A tryptophan on one of the target's helices is the most distinctive residue of this site, which also spans several strands and loops. The target is a predicted AAA-ATPase from Candidatus Kentron sp. TUN, possibly a single domain of it, and the binder is a 64-residue minibinder. All structures and effects on binding here are computed, not measured.

Target sequence: MNTIPNQKSKLLAGKPPIGLSDFPRLIREGYAYVDKSLLIQSMLDSPTQVLLLPRTRRFGKTLNLSMLRAFFEHDKPENTEIFRGLAIERAGEEYMAHRGRYPVVFLTLKDVKTLNWDDCLGHLQETIAIEYLRHRDALTGEILMGRERTLFDGICDGTVTSQSAYENSLKNLLTWLERAHGEKGLFRF

Starting binder: MELEEILKDPEIFVQLKKNGKWRYILINKDGDFMVMGEYDNPFEAVKDFAEKYRKYLEELEKRR

Here is the predicted structure of the unmutated complex.
Amino acid sequence: MNTIPNQKSKLLAGKPPIGLSDFPRLIREGYAYVDKSLLIQSMLDSPTQVLLLPRTRRFGKTLNLSMLRAFFEHDKPENTEIFRGLAIERAGEEYMAHRGRYPVVFLTLKDVKTLNWDDCLGHLQETIAIEYLRHRDALTGEILMGRERTLFDGICDGTVTSQSAYENSLKNLLTWLERAHGEKGLFRF
Amino acid sequence: MELEEILKDPEIFVQLKKNGKWRYILINKDGDFMVMGEYDNPFEAVKDFAEKYRKYLEELEKRR
Repeated sequence: MNTIPNQKSKLLAGKPPIGLSDFPRLIREGYAYVDKSLLIQSMLDSPTQVLLLPRTRRFGKTLNLSMLRAFFEHDKPENTEIFRGLAIERAGEEYMAHRGRYPVVFLTLKDVKTLNWDDCLGHLQETIAIEYLRHRDALTGEILMGRERTLFDGICDGTVTSQSAYENSLKNLLTWLERAHGEKGLFRF
Repeated sequence: MELEEILKDPEIFVQLKKNGKWRYILINKDGDFMVMGEYDNPFEAVKDFAEKYRKYLEELEKRR
């Protein structure tokens, strides 16, 4: 005799996720979760709006950032099912079509929490280099040759010092990933 | 929500929008957020945040 299937998040049932900031883990391990996934819809719909979260905003900022990353970031197949049954899934396929479709750079306070531009610039460049390194295996010699290969490798290795190169670096990366994966894969503007 | 309130404990992420422009989003520990932008590149977005945060800290100092 087996139990009735457990609902995702159990509609606030279960242990409170005190201090837990890893959204995929929170969902997979069945912690209680007040469904804030419509934050994703709000960010996709509202270019300049300050949004006040529902009365459940006591979940920390790190959990929300973890959810946003888990939703948008590509190459995370382990995140495929964690949004099933959440409000964002019911909001429509036009929102779910964005799941996992972006190379995403997240600049948390820990990464760019500096008081001057030179430090902020350095942290941003380092974060870009880390993101470049994540894609090195996909961006083979067939995909990038000549100047493009030199630029990619230089950003990976930290030998590029030109600010203008870094200003274009994420757009370049998205273009190269689309080339490597074909069609309308990871990037839609 | 006021910009000053969200700057008390901000996190930032930078997003490339569908129109090819950049924006940044401030999120506080309570999950409130504010969308900032648009910018031509991600560095201008981060620069704007750094300037706003520095100004916020200066205003706090004046209020001691």

## Positions 12, 16 and 22

The first design swaps isoleucine 12 to leucine, leucine 16 to lysine and tryptophan 22 to tyrosine, and predicted affinity gains. In the binder's first strand, Leu12 keeps the packing on target Leu107 and adds a backbone hydrogen bond to it. Lys16 trades packing on target Lys171 for a salt bridge with Glu178 and a backbone bond to Phe189, though it sits near the like-charged Arg188. In the second strand, position 22 moves from target Leu170 to Leu174. No swap can take sole credit, and all three carry forward.

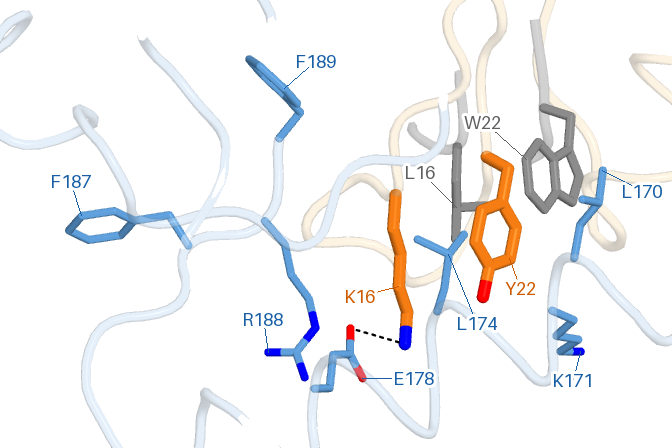
Leucine 16 to lysine and tryptophan 22 to tyrosine, with old side chains gray, new ones orange, and target residues including Lys171, Leu174 and Glu178 blue. In every panel, a dashed line is a polar contact in that particular model; a bond that most other predictions lack is treated as absent in the text.

## Position 10

Where proline 10 is changed to isoleucine, modelled affinity climbs. This first-strand proline only grazes the target, whereas isoleucine packs on target Leu109 and bonds to its backbone. Proline has no amide hydrogen to donate, so replacing it probably lets the strands pair further. The binder also shifts, bringing its Leu3 onto target Thr114, Asn116 and Trp117. The swap is kept.

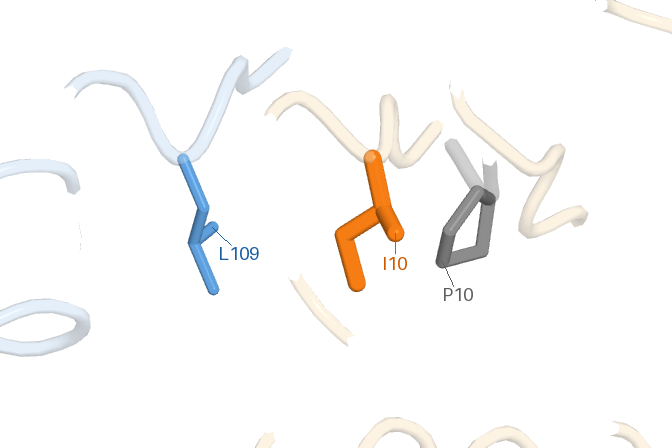
Proline 10 to isoleucine beside target Leu109.

## Positions 16, 18 and 22

Here is the call for lysine 16 to tyrosine, lysine 18 to arginine and tyrosine 22 to aspartate: predicted binding is sharply down. Tyr16 packs on target Tyr102 but gives up the salt bridge to Glu178. Asp22 keeps target Lys171 and loses Leu174, while Arg18, in a loop, finds target Phe189. Losing both a charge pair and a hydrophobic contact may explain the drop. The best design so far stands.

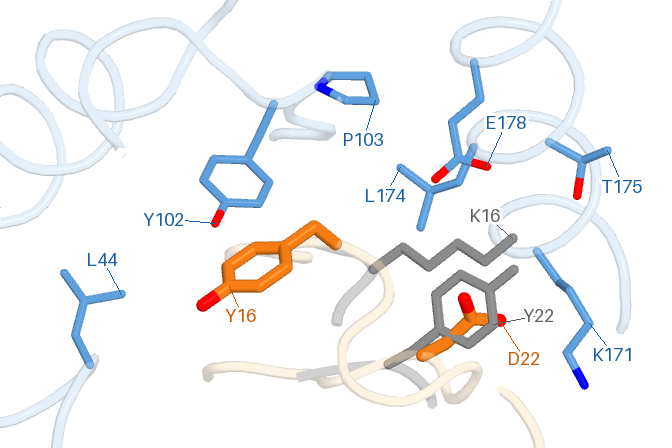
Lysine 16 to tyrosine and tyrosine 22 to aspartate near target Tyr102, Lys171, Leu174 and Glu178.

## Position 7

With leucine 7 swapped to methionine, expected binding is greatly diminished. Leu7, in the binder's first helix, packs on target Trp117 and Cys120. Methionine touches target Val112 instead, and the binder's Leu3 loses Trp117 too. The compact, branched leucine seems to seat this helix better than a longer, flexible chain. Leucine stays.

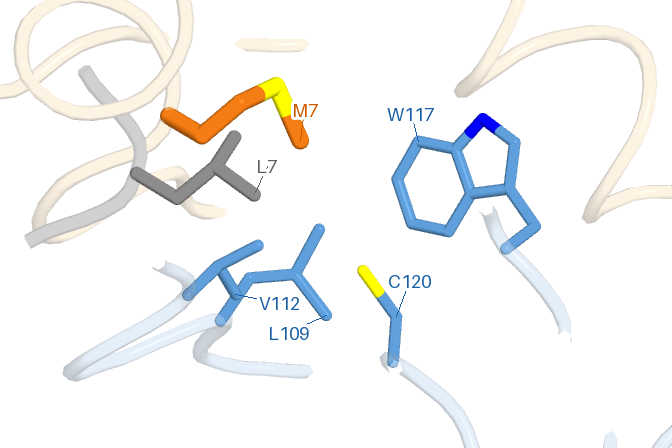
Leucine 7 to methionine near target Val112, Trp117 and Cys120.

## Positions 3, 14 and 42

Swapping leucine 3 to valine, valine 14 to phenylalanine and proline 42 to tryptophan leaves a far weaker predicted binder. Phe14 in the first strand adds target Lys171, and Trp42 in the second helix adds several partners, including target Ile128 and Glu167. However, Val3 trades target Thr114, Asn116 and Trp117 for Leu115, and the binder's Leu7 also leaves Trp117. The added bulk may unsettle the fit elsewhere. None of the swaps is kept.

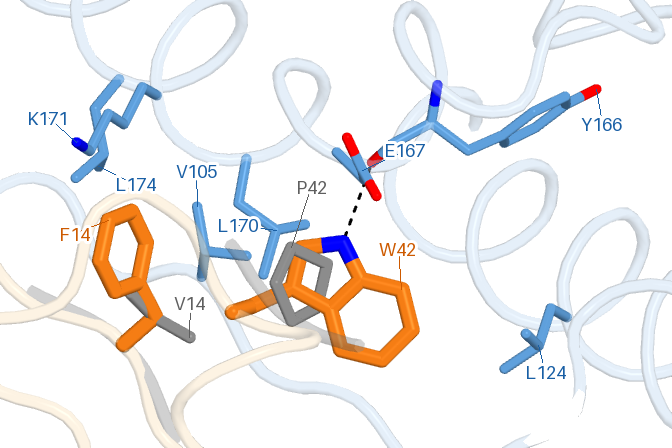
Proline 42 to tryptophan and valine 14 to phenylalanine among target Val105, Leu124, Leu170 and Leu174.

## Position 15

The variant with glutamine 15 changed to isoleucine gains predicted affinity. The first-strand glutamine makes only glancing contacts, while isoleucine packs on target Met43, Phe72, Tyr102 and Val104. A branched hydrocarbon likely suits this greasy patch better than a polar amide. The binder's Lys17 also gains a hydrogen bond to the backbone of target Leu44. This becomes the best design so far.

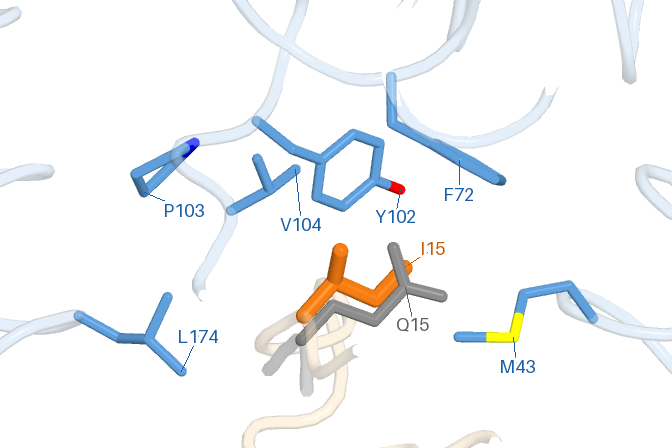
Glutamine 15 to isoleucine among target Met43, Phe72, Tyr102 and Val104.

## Positions 7, 13 and 17

Where leucine 7 goes to methionine, phenylalanine 13 to alanine and lysine 17 to methionine, computed affinity falls steeply. Met7 has no stable partner. In the first strand, Ala13 cannot fill the ring's place against target Met43, Leu65, Leu68 and Phe72, and Met17 trades the bond to target Leu44 for packing on Tyr102. The binder shifts, and its Met7, already costly alone, is a plausible cause. The design is dropped.

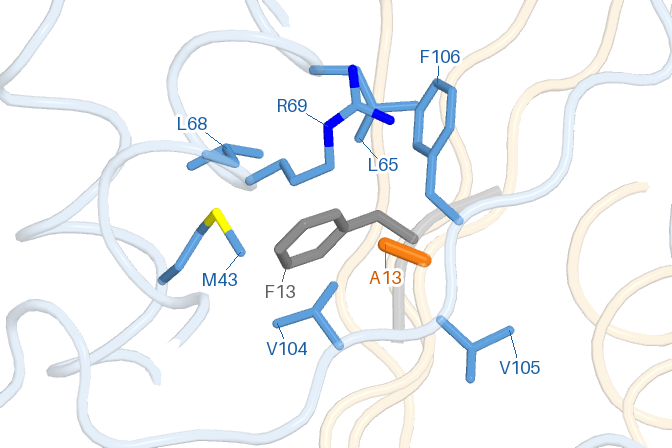
Phenylalanine 13 to alanine near target Met43, Leu65 and Leu68.

## Positions 13, 24 and 30

For phenylalanine 13 to alanine, tyrosine 24 to valine and aspartate 30 to asparagine, the prediction is that binding is far down. Ala13 packs only on target Phe106. Val24, in the second strand, loses tyrosine's faint contacts with target Met43 and Leu170, and loop position 30 brushes target Arg55 in place of Lys61. The binder's Leu3 and Leu7 both leave target Trp117, which may matter more. Nothing carries forward.

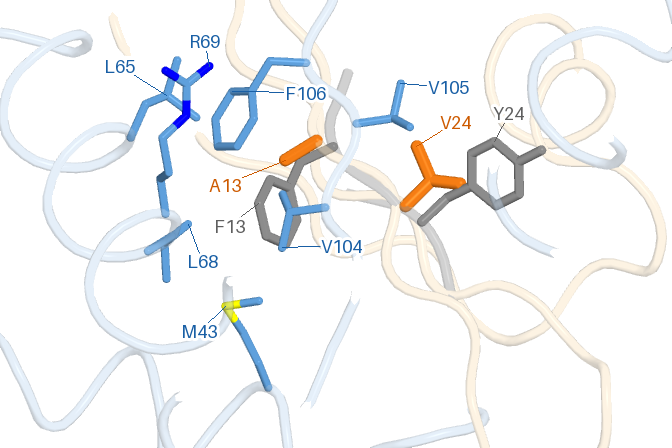
Phenylalanine 13 to alanine and tyrosine 24 to valine, with target Met43, Leu65 and Phe106.

## Positions 30, 36 and 41

The mutant with aspartate 30 to asparagine, methionine 36 to serine and asparagine 41 to aspartate has much diminished modelled binding. Met36, in the third strand, packs on target Leu39, Ser42 and Leu51 and bonds to the backbone of Gln49, and serine loses these interactions. In the binder's loops, Asn30 remains marginal and Asp41 loosens from target Glu167, perhaps through charge repulsion. The binder shifts, and the swaps are discarded.

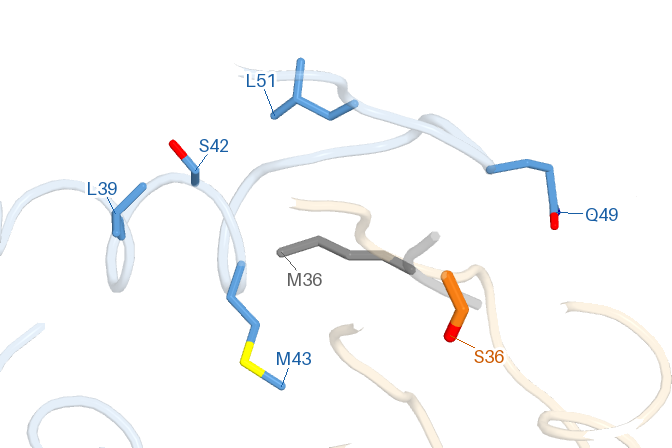
Methionine 36 to serine near target Leu39, Ser42, Gln49 and Leu51.

## Position 36

On its own, methionine 36 to serine leaves a much weaker binder in the prediction. Serine merely skims target Gln49, and the binder's Leu3 and Leu7 lose target Trp117. A short polar group probably cannot cover the target leucines that methionine reaches, which could suffice to explain the previous design as well. Methionine stays.

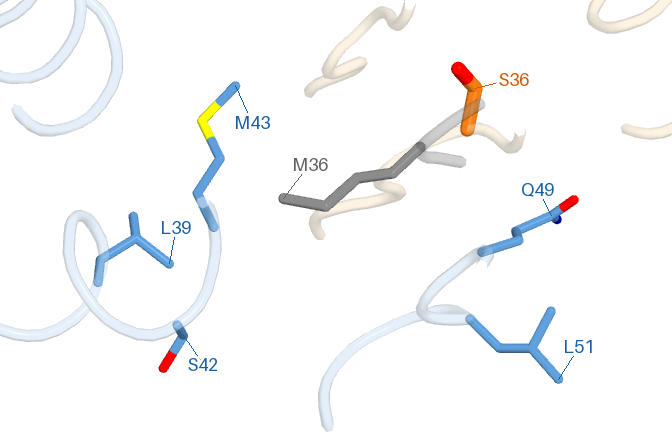
Methionine 36 to serine alone, with target Leu39, Gln49 and Leu51.

## Position 7 alongside Ile15

Leucine 7 to methionine, now made alone in the binder carrying Ile15, gives a large loss of predicted affinity. Methionine again exchanges target Trp117 and Cys120 for Val112. The binder shifts, and its Ile15 loses target Val104, suggesting that a change in the helix can disturb the strand. The swap is rejected.

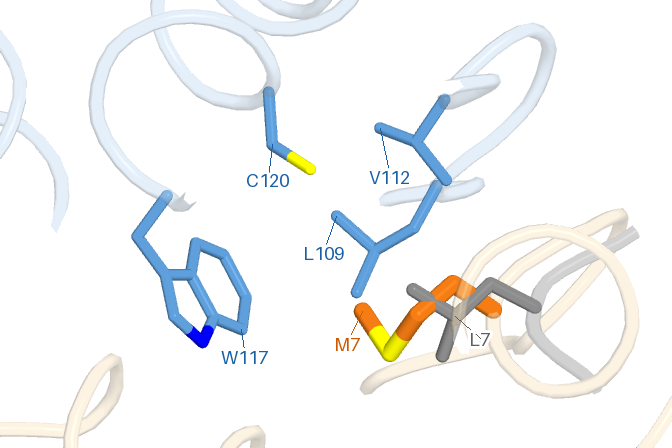
Leucine 7 to methionine with target Leu109, Val112, Trp117 and Cys120.

## Positions 7, 17 and 30

Where leucine 7 to methionine joins lysine 17 to methionine and aspartate 30 to asparagine, expected affinity drops. Met7 again moves to target Val112, Met17 replaces the bond to target Leu44 with packing on Tyr102, and Asn30 has no lasting contact. The loss is milder than with Met7 alone, though the contacts do not clearly show why. The best design so far is unchanged.

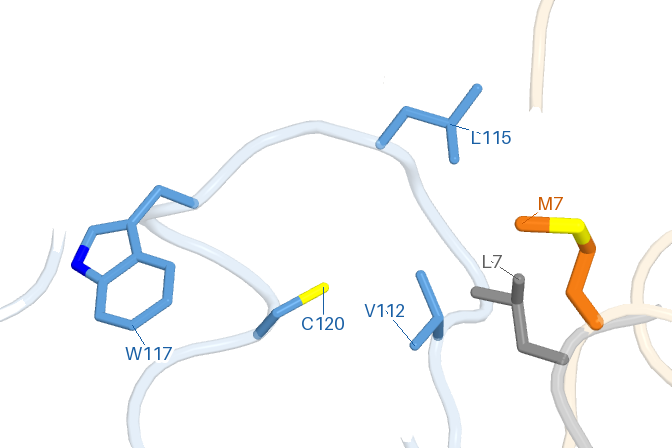
Leucine 7 to methionine near target Val112, Leu115 and Trp117.

## Position 24

The call for tyrosine 24 to valine alone is that predicted binding is steeply down. Tyrosine only brushes target Met43 and Leu170, and valine holds no contact, so direct packing hardly explains the size of the loss. The ring may support the binder's own fold. Tyrosine is retained.

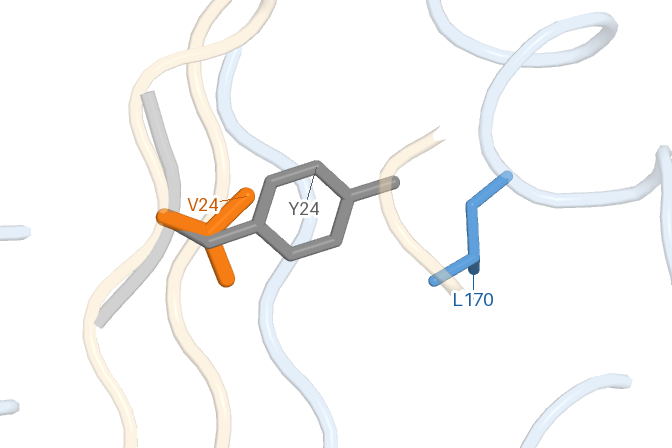
Tyrosine 24 to valine near target Leu170.

## Position 13

With only phenylalanine 13 swapped to alanine, modelled binding is roughly preserved. Alanine gives up packing on target Met43, Leu65, Leu68, Arg69, Phe72 and Val104. The binder's Ile25 picks up target Leu65 and its Val14 picks up target Leu170, perhaps compensating. The earlier losses involving Ala13 therefore probably owe more to the accompanying swaps. With no gain, Phe13 stays.

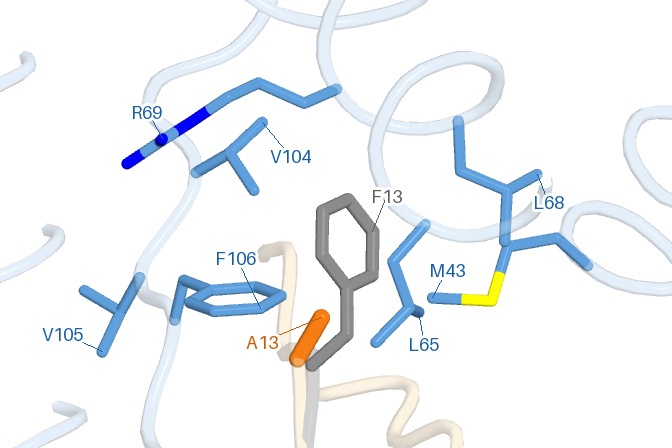
Phenylalanine 13 to alanine alone, with target Met43, Leu65, Leu68 and Arg69.

## A ring at position 7

Leucine 7 to phenylalanine leaves a far weaker predicted binder. Like methionine, the ring leaves target Trp117 and Cys120 for Val112, and the binder's Leu3 loses Trp117 as well. Both replacements are hydrophobic, so shape appears to be what counts here. Leucine is kept.

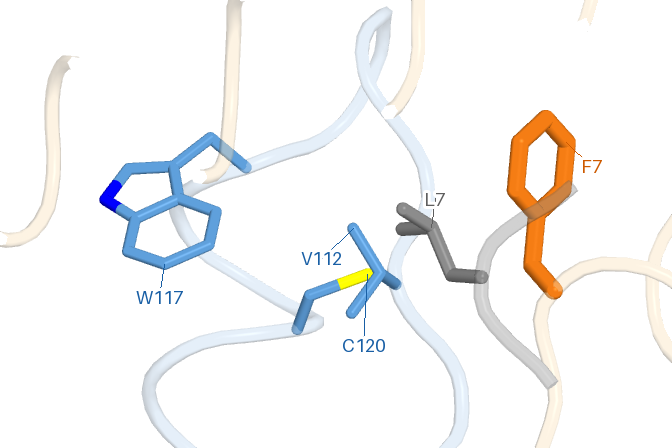
Leucine 7 to phenylalanine near target Val112, Trp117 and Cys120.

## What the target wants

The best design overall carries Ile10, Leu12, Ile15, Lys16 and Tyr22. It has a confidently modelled interface and is predicted to bind far better than the starting binder.

Final binder: MELEEILKDIELFVIKKKNGKYRYILINKDGDFMVMGEYDNPFEAVKDFAEKYRKYLEELEKRR

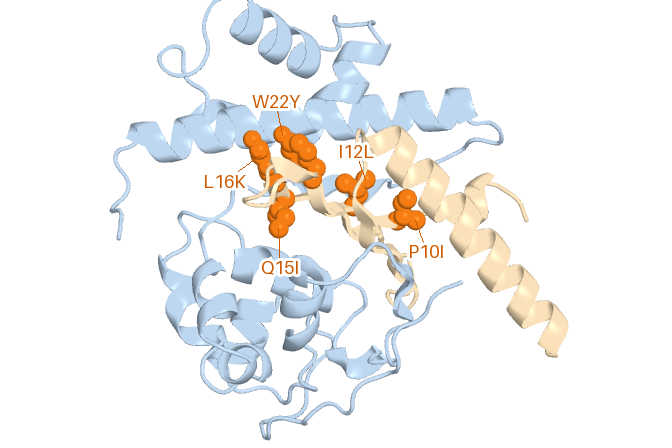
The final complex, with the target pale blue, the binder pale orange and side chains that differ from the start as orange spheres.

The predictions favor a first strand that pairs with the target backbone at Val105, Leu107 and Leu109, with isoleucine rather than proline at binder position 10 and a branched hydrophobic side chain at 15. They favor leucine at binder position 7, joined by Leu3 against target Trp117, and a long nonpolar side chain at 36 over target Leu39 and Leu51. The binder's Leu12, its Lys16 facing target Glu178 and its Tyr22 on target Leu174 are supported only as a group.

The predictions disfavor methionine or phenylalanine at binder position 7, serine at 36, valine at 24, and designs that pull the first helix off target Trp117. Contacts alone are an imperfect guide: the binder's well-packed Phe13 can be replaced at little predicted cost, while its Tyr24, which hardly meets the target, is worth keeping.